# Replacements in a minibinder against a Nocardioides DUF222 protein

The target is a DUF222 domain-containing protein from Nocardioides.

Target sequence: MTTTEPLTAAAVAAMRREVQVSLDGPSELDDAARFDLLRALEELVCTATAAQAAVAADLAEWVEADHESLGVPASRRGQGVGAMIARARRESPHRGQRHLGLARVVRTELPHTWAAWRAGRVTEWRATVMARETACLSLEDRLAIDELLAADHDVFEAMSEREVVGGVQTEAARLDAEAVTARRRNRPSHR

Starting binder sequence: EKLEFQIKKIIDSLENFNEGISKESALFFAEYFREKIEESDDPTDQDKEDLKKLLKLIKKLFEDD

Computed backbone of the complex, before any changes:
């Protein structure tokens, strides 16, 4: 009986219109309810940007598959998707390509950050900081840092940006030291 | 400033037989860095060279297949 309906432009437009109409009406909210509304709206914005990332990644997969079926060489598959995303989001083609990159990295390589972002617990900017600060690390280290910092949504949400950046740097240094030790244990005897 | 340090780390890792930096992560960082260069009032020649080098490395390592 109960199933999750697919997300469509029409469904989202209906949600947007409901908010728009409510803004025009008289407000009887007390201060606590206004705070709750402000928080709920922020969570909606965060989840909406995560949904944009999921849709962008899906669009890119579809375009790349279409290009493959048309015989486009692998090096050119997906050309133009960044511009499509930018047009939809009303931003520069360059920013559209960055947002596609963010979507791909976070959804597959930072799953705890992704979960927090789609749940409305952190912003698209927090997801960007995680992707930026871990970009120089191996996938294994990114996954480990993501779990450490982002698995507990309450803790992750409460961190300042400085705490996130510092946390990544501290754990990256610890993991690097661990990798050096592991390589010494696994190194064959040398003559 | 820190981005300048990070791009050099990514380049160094890719040049020295990268053990896990993904194509997606390298590409994301390259686009982020490009945007910051374009927003800068006074980007250095070194930053422009580092970006070009990173993009060449990504193409060489991940797009030959």
């Amino acid at each position: 009986m109960t199933t999750t309906e697919p997300l469509t432009a029409a469904a989202v437009a209906a949600m947007r219109r409901e908010v728009q109409v409510s803004l025009d009406g008289p407000s009887e909210l007390d201060d606590a309810a206004r705070f709750d509304l402000l928080r709920a709206l922020e969570e909606l914005v965060c989840t909406a940007t995560a949904a944009q990332a999921a849709v962008a990644a899906d669009l890119a997969e579809w375009v790349e598959a279409d290009h493959e079926s048309l015989g486009v060489p692998a090096s050119r598959r997906g050309q133009g998707v960044g511009a499509m995303i930018a047009r939809a989001r009303r931003e520069s083609p360059h920013r559209g390509q960055r947002h596609l990159g963010l979507a791909r990295v976070v959804r597959t390589e930072l799953p705890h950050t992704w979960a927090a972002w789609r749940a409305g617990r952190v912003t698209e900017w927090r997801a960007t900081v995680m992707a930026r600060e871990t970009a120089c690390l191996s996938l294994e280290d990114r996954l480990a840092i993501d779990e450490l910092l982002a698995a507990d949504h309450d803790v992750f949400e409460a961190m300042s940006e400085r705490e996130v950046v510092g946390g990544v740097q501290t754990e990256a240094a610890r993991l690097d030291a661990e990798a050096v030790t592991a390589r010494r244990r696994n190194r064959p005897s040398h003559r | 400033e820190k981005l300048e340090f990070q791009i050099k780390k990514i380049i160094d890792s890719l040049e020295n037989f990268n053990e896990g930096i993904s194509k997606e992560s390298a590409l994301f960082f390259a686009e982020y860095f490009r945007e910051k260069i374009e927003e800068s009032d006074d980007p250095t020649d070194q930053d422009k060279e580092d970006l070009k080098k990173l993009l060449k490395l990504i193409k060489k390592l991940f797009e030959d297949d």

Every structure described here, and every gain, loss or tie, is a computed estimate rather than a measurement.

## Phe28→Tyr, Glu63→Arg and Asp65→Tyr

How does the starting binder, the first parent, respond to Phe28→Tyr, Glu63→Arg and Asp65→Tyr?

Result: The mutant scores far below the parent and is dropped. It cannot be placed reliably on the target. In the parent, Phe28 on helix 2 nestles among target Arg98, Gly101, Leu102, Ala131 and Arg132, while the two tail positions make little contact. An added hydroxyl may fit this largely nonpolar pocket poorly, though its effect is not isolated.

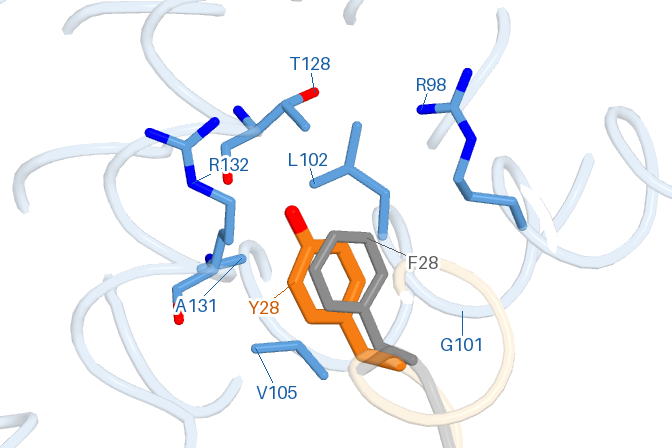
Phe28→Tyr overlaid on the parent's pose near target Arg98, Leu102 and Ala131, with the old side chain gray, the new one orange and target residues blue. Here and below, any dashes link polar atoms that lie close in one sampled model; the text follows the consensus of the predictions, so the two can differ.

## Ser25→Ala and Glu63→Phe

What do Ser25→Ala in helix 2 and Glu63→Phe in the tail do?

Result: This mutant scores above the parent and takes its place. Glu63 only grazed target Ser75, whereas Phe63 rests against Ala74 and Ser75. Ala25 keeps the serine's faint contacts. Binder Phe28 gains target Val105 and binder Lys59 gains Ser75, while binder Tyr32 loses Trp125. Better tail packing and alanine's preference for helices could both contribute.

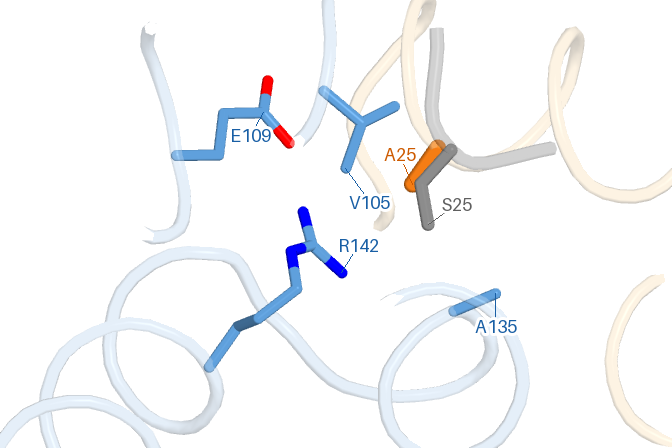
Ser25→Ala beside target Val105, Glu109, Ala135 and Arg142.

## Tyr32→Leu and Glu38→Arg

What follows from Tyr32→Leu and Glu38→Arg, both in helix 2?

Result: The mutant scores about level with the parent, which stays. Leu32 still lies against target Arg98 and Arg132, but lacks the tyrosine's contact with Thr128 and hydrogen bond to Arg132. Binder Arg38 adds a hydrogen bond to target His94. The loss and gain may cancel, or both may matter little.

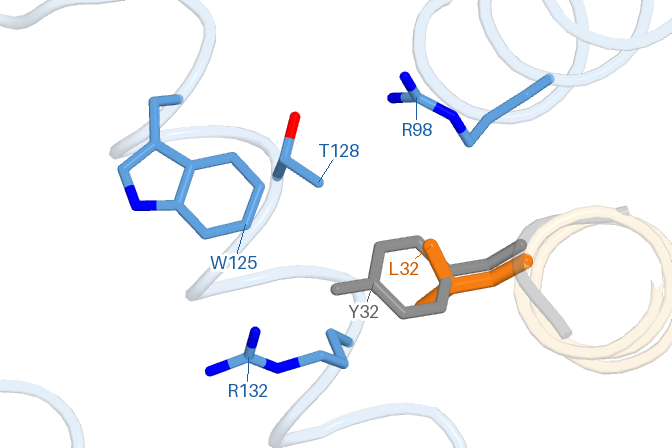
Tyr32→Leu among target Arg98, Trp125, Thr128 and Arg132.

## Glu35→Arg, Glu39→Lys and Asp65→Tyr

How does a mutant with Glu35→Arg, Glu39→Lys and Asp65→Tyr fare?

Result: It scores far below the parent, and its position on the target is uncertain. On the parent's helix 2, Glu35 forms salt bridges with target Arg95 and Arg98, and Glu39 with Arg95. Reversing both charges probably turns attraction into repulsion. Binder Asp65, which in this parent hydrogen-bonds to target Ala74 and Ser75, is also gone.

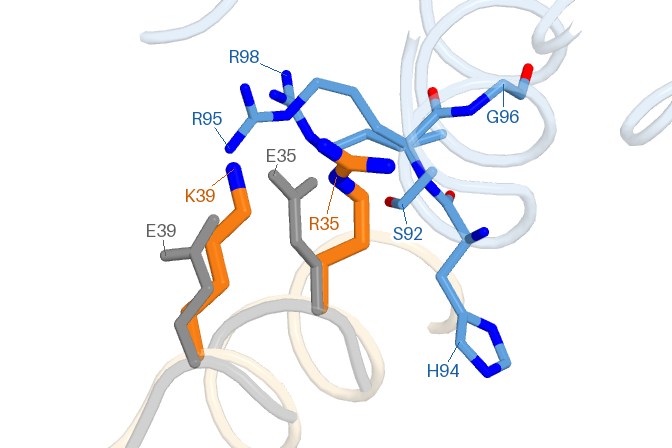
Glu35→Arg and Glu39→Lys overlaid on the parent's pose near target His94, Arg95 and Arg98.

## Ile21→Val, Glu38→Ala and Leu61→Val

What happens when Ile21→Val, Glu38→Ala and Leu61→Val shorten three side chains?

Result: The mutant scores above the parent and becomes the new parent. Loop residue Val21 keeps the contact with target Cys136, Ala38 gives up target His94, and position 61 in helix 3 has no lasting contact before or after. Elsewhere, binder Glu24 meets target Val105 and binder Tyr32 regains Trp125. The replaced residues' own contacts do not explain the gain.

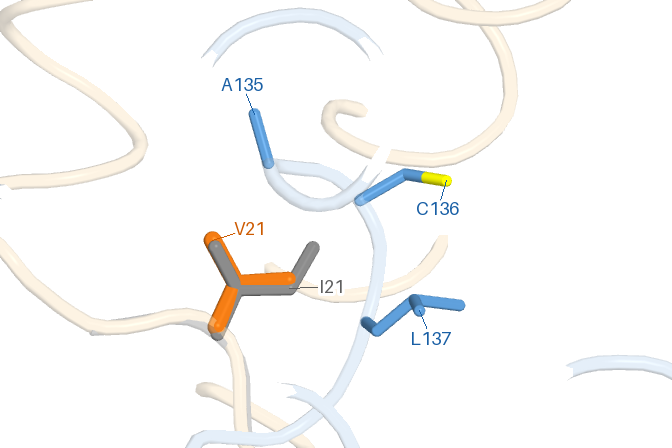
Ile21→Val beside target Ala135, Cys136 and Leu137.

## Glu1→Arg and Leu3→Asp

What is the effect of Glu1→Arg and Leu3→Asp at the binder's N-terminus?

Result: Mutant and parent score about the same, so the parent is kept. Position 1 loses only glancing contacts. Asp3 merely brushes target Arg132, against which Leu3 rested, and binder Tyr32 slips off target Trp125. These contacts appear to contribute little.

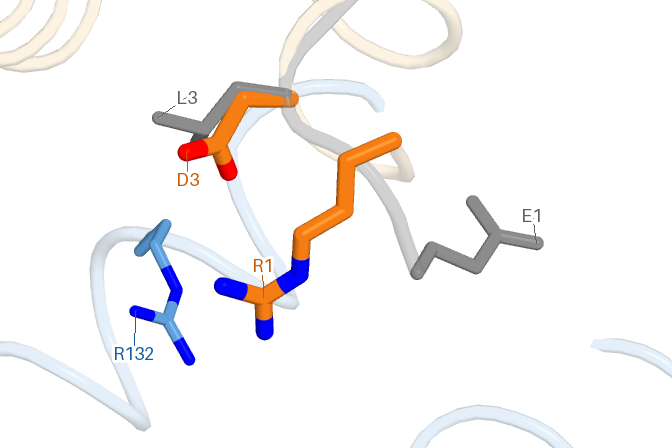
Glu1→Arg and Leu3→Asp with target Arg132, the parent overlaid on the mutant's pose.

## Lys9→Met, Ile10→Val and Arg34→Leu

Where do Lys9→Met and Ile10→Val in helix 1, with Arg34→Leu in helix 2, leave the design?

Result: It scores below the parent and is set aside. Each position keeps its target partners: Cys136 for Met9, Ala135 and Cys136 for Val10, and His94 for Leu34. However, binder Leu3 and Gln6 lose their contacts with target Arg132, and binder Ala25 loses Ala135. New hydrogen bonds to target Gln97, Glu133 and Cys136 apparently fail to make up for a shifted fit.

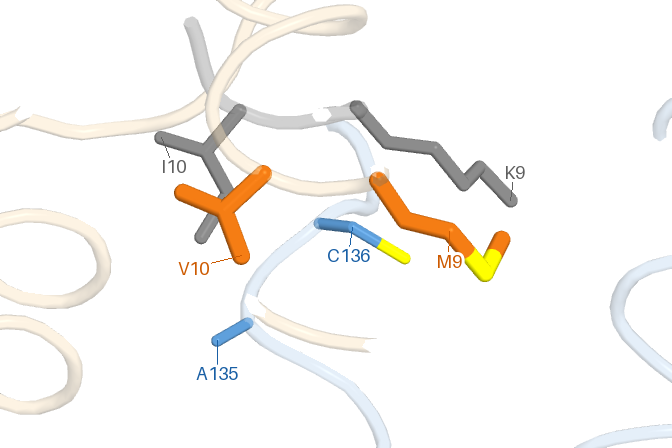
Ile10→Val and Lys9→Met beside target Ala135 and Cys136.

## Ser22→Asn, Glu24→Ile and Asp65→Tyr

What comes of combining Ser22→Asn, Glu24→Ile and Asp65→Tyr?

Result: The combination scores far below the parent and gives no trustworthy model of the complex. The parent's Ser22 hydrogen-bonds to target Glu109 and Arg142, its Glu24 touches Val105, and its Asp65 sits against target Pro73, Ala74 and Ser75. Aspartate suits the exposed backbone NH groups at the start of a helix such as this one, a role tyrosine probably cannot fill. The other replacements may also hurt.

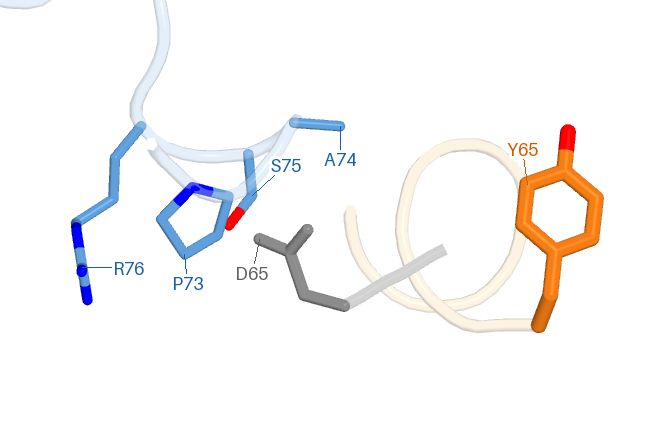
Asp65→Tyr overlaid on the parent's pose near target Pro73, Ala74, Ser75 and Arg76.

## Val21→Ala and Glu35→Ala

How do Val21→Ala and Glu35→Ala affect the design?

Result: This mutant scores below the parent. Ala21 no longer reaches target Cys136, and Ala35 touches target His94 instead of pairing with Arg95 and Arg98. Binder Ser22 also loses its hydrogen bond to target Arg142. Both the missing salt bridges and a looser loop could weaken predicted binding.

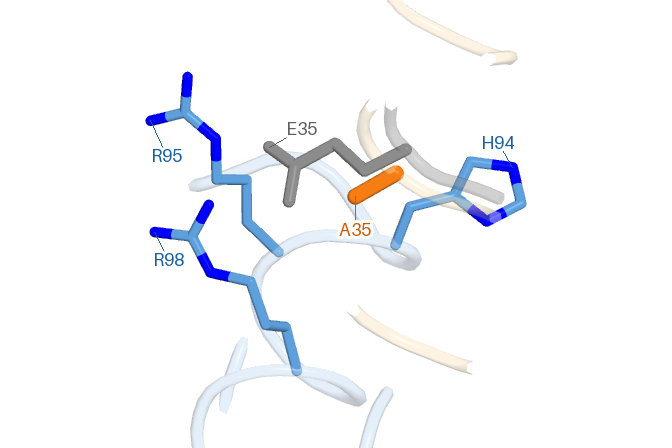
Glu35→Ala beside target His94, Arg95 and Arg98.

## Ser22→Glu, Glu24→Trp and Asp65→Ser

How does the binder respond to Ser22→Glu, Glu24→Trp and Asp65→Ser?

Result: The score falls far below the parent's, with no dependable placement on the target. In the parent's arrangement, Glu22 would bring a negative charge near target Glu109, Trp24 would add bulk beside target Val105, and Ser65 would offer target Ala74 and Ser75 no carboxylate. Any of these might be responsible.

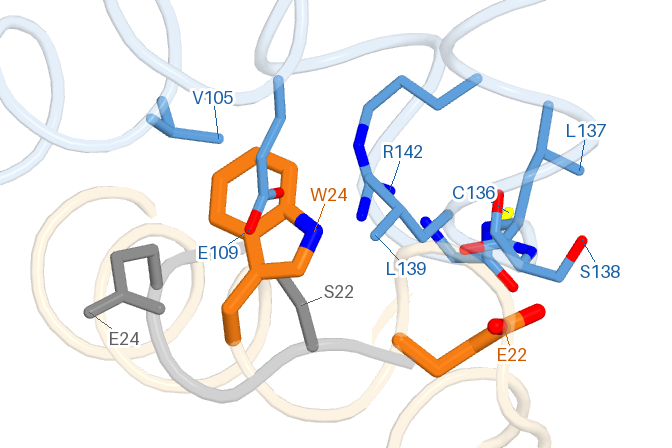
Glu24→Trp and Ser22→Glu overlaid on the parent's pose near target Val105, Glu109 and Arg142.

## Glu35→Gln and Asp65→Asn

What happens when Glu35→Gln and Asp65→Asn turn two acids into amides?

Result: The amide mutant scores below the parent. Gln35 hydrogen-bonds to target Arg98, but both salt bridges disappear. Asn65 lets go of target Pro73, Ala74 and Ser75, and binder Lys59 loses Ser75 too. Since size hardly changes, charge probably matters at one or both positions.

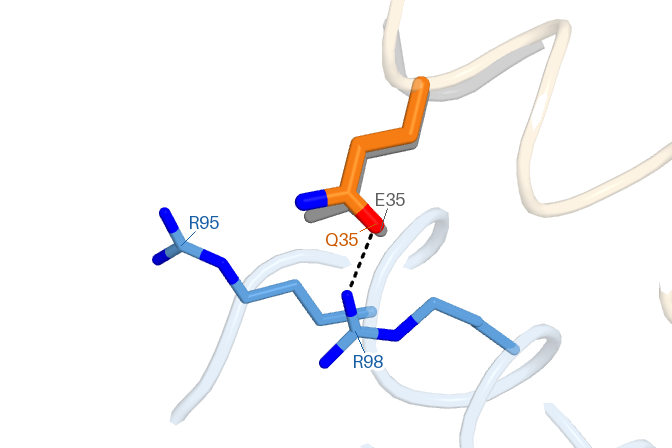
Glu35→Gln beside target Arg95 and Arg98.

## Ile10→Val, Glu24→Ile and Phe29→Tyr

What do Ile10→Val, Glu24→Ile and Phe29→Tyr do together?

Result: Together they score far below the parent. Ile24 spreads over target Arg104, Val105 and Glu109, and Tyr29 keeps the contact with target Ala135. Val10, though, loses Ala135 and only skims target Cys136, while binder Leu3, Gln6 and Lys9 all lose contacts. Helix 1 seems to loosen, perhaps through the shorter valine or the added hydroxyl.

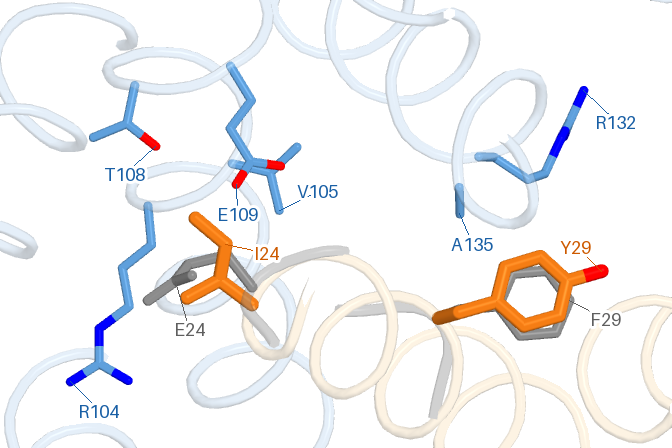
Glu24→Ile and Phe29→Tyr with target Arg104, Val105, Glu109 and Ala135.

## Ile11→Ala, Glu24→Asp and Asp65→Asn

How does a mutant carrying Ile11→Ala, Glu24→Asp and Asp65→Asn compare?

Result: It scores far below the parent. Asp24 leaves target Val105 and sits near the like charge of Glu109, and Asn65 again has no stable hold on the target. Position 11 makes no lasting target contact in either form, so any cost there may come through the binder's own fold.

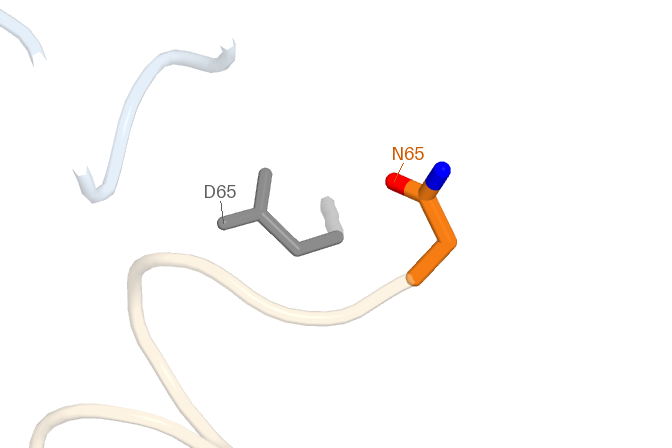
Asp65→Asn, with the parent overlaid on the mutant's pose and no target residue near enough to draw.

## Ile10→Ala, Glu31→Tyr and Glu35→Arg

What follows from Ile10→Ala, Glu31→Tyr and Glu35→Arg?

Result: The mutant scores far below the parent, and how it would dock is unclear. In the parent, Ile10 covers target Ala135 and Cys136, and Glu31 lies against target Gln97 and Arg98. Arg35 would again face target Arg95 and Arg98, so repulsion is a likely contributor, possibly along with lost packing.

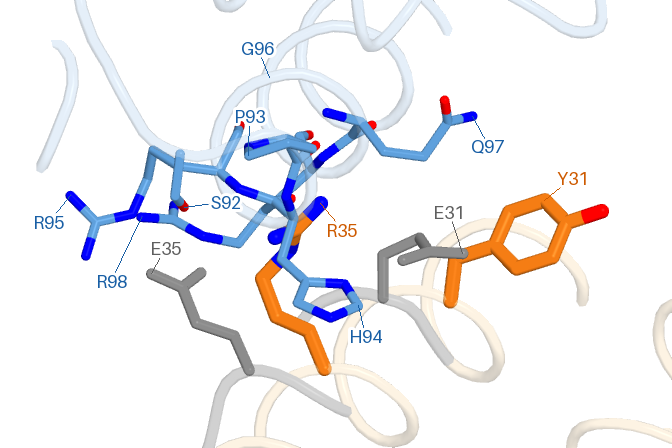
Glu35→Arg and Glu31→Tyr overlaid on the parent's pose near target Arg95, Gln97 and Arg98.

## Glu24→Arg, Glu31→Arg and Arg34→Gly

What is the effect of Glu24→Arg, Glu31→Arg and Arg34→Gly along helix 2?

Result: These replacements put the score far below the parent's. Arg24 reaches target Val105 and Glu109 without forming a salt bridge, Arg31 keeps target Gln97 but loses Arg98, and Gly34 scarcely meets target His94. Extra positive charge may suit this arginine-rich surface poorly, and glycine may destabilize the helix.

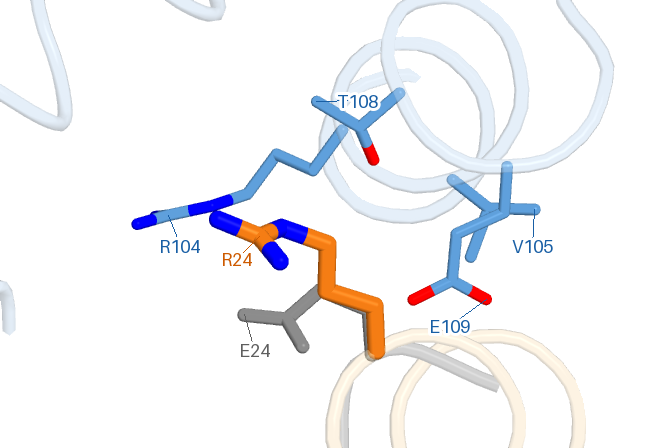
Glu24→Arg beside target Arg104, Val105, Thr108 and Glu109.

## Phe28→Gln, Tyr32→Phe and Arg34→Met

Where do Phe28→Gln, Tyr32→Phe and Arg34→Met leave the binder?

Result: It scores far below the parent. Gln28 retains target Gly101 and Val105 but loses Arg98, Leu102, Ala131 and Arg132. Phe32 loses target Trp125 and the hydrogen bond to Arg132, and Met34 only grazes target His94. Because the Leu32 mutant tolerated losing that bond, the poorly filled pocket at position 28 is the likelier cause, though it is not tested alone.

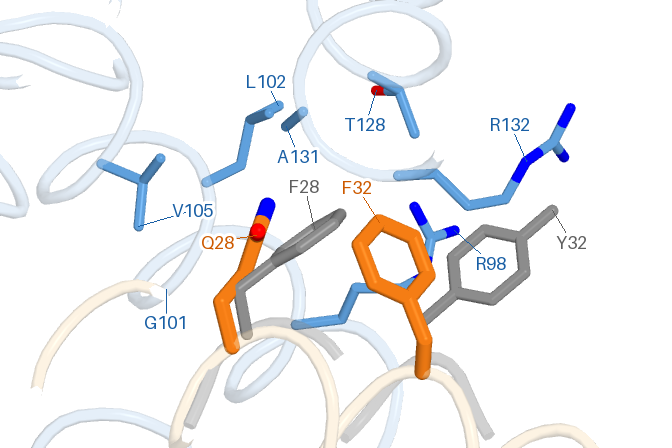
Phe28→Gln and Tyr32→Phe among target Arg98, Gly101, Leu102, Val105 and Arg132.

## Lys9→Asp, Glu35→Asp and Lys59→Glu

How does the design fare with Lys9→Asp, Glu35→Asp and Lys59→Glu?

Result: This mutant scores far below the parent. Asp35 keeps both salt bridges, and Glu59 still touches target Ser75. Asp9 hardly reaches target Cys136, and binder Gln6 and Asp65 lose hydrogen bonds to the target backbone at Arg132 and Ala74, respectively. These modest changes do not fully explain so large a drop.

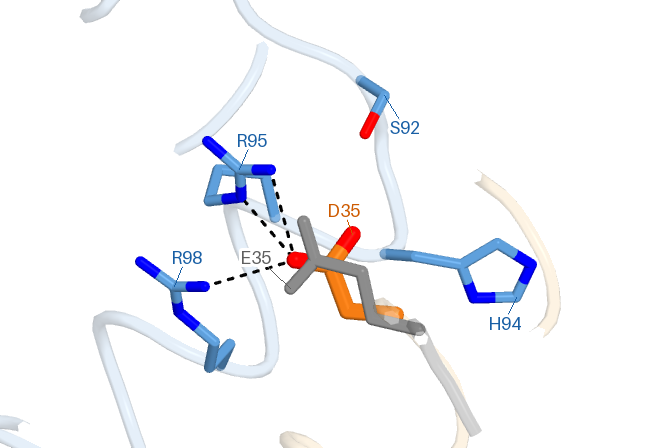
Glu35→Asp beside target His94, Arg95 and Arg98.

## The design with Ile21→Val, Ser25→Ala, Glu38→Ala, Leu61→Val and Glu63→Phe

The best design carries these five replacements. It scores above the starting binder, and its interface is predicted with confidence.

Final binder sequence: EKLEFQIKKIIDSLENFNEGVSKEAALFFAEYFREKIAESDDPTDQDKEDLKKLLKLIKKVFFDD

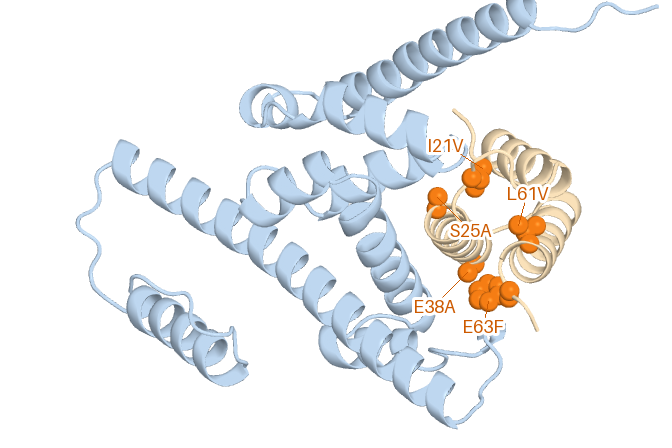
The whole final complex, with the target pale blue, the binder pale orange and side chains that differ from the start as orange spheres.

## What this target wants from a binder

Every mutant combines replacements, so preferences at single positions are inferences.

At the centre, the predictions favor a nonpolar ring, binder Phe28, in the pocket around target Gly101, Leu102 and Ala131. They also favor acids, binder Glu35 and Glu39, opposite target Arg95 and Arg98. Added negative charge is no general remedy, as the mutant with Asp9, Asp35 and Glu59 shows.

Around target Ala135 and Cys136, they favor close packing from binder Lys9 and the nonpolar Ile10, Val21, Ala25 and Phe29. Nearby, the binder's small polar Ser22 hydrogen-bonds to target Glu109 and Arg142, and every mutant replacing binder Glu24 scores far lower. In the tail, they favor aromatic Phe63 and acidic Asp65 against target Ala74 and Ser75. Binder positions 1, 3, 32 and 38 look more tolerant.

The predictions argue against positive charge at binder positions 31, 35 and 39, polar groups at 28, shorter side chains at 10, glycine within helix 2, and removing the carboxylate at 35 or 65.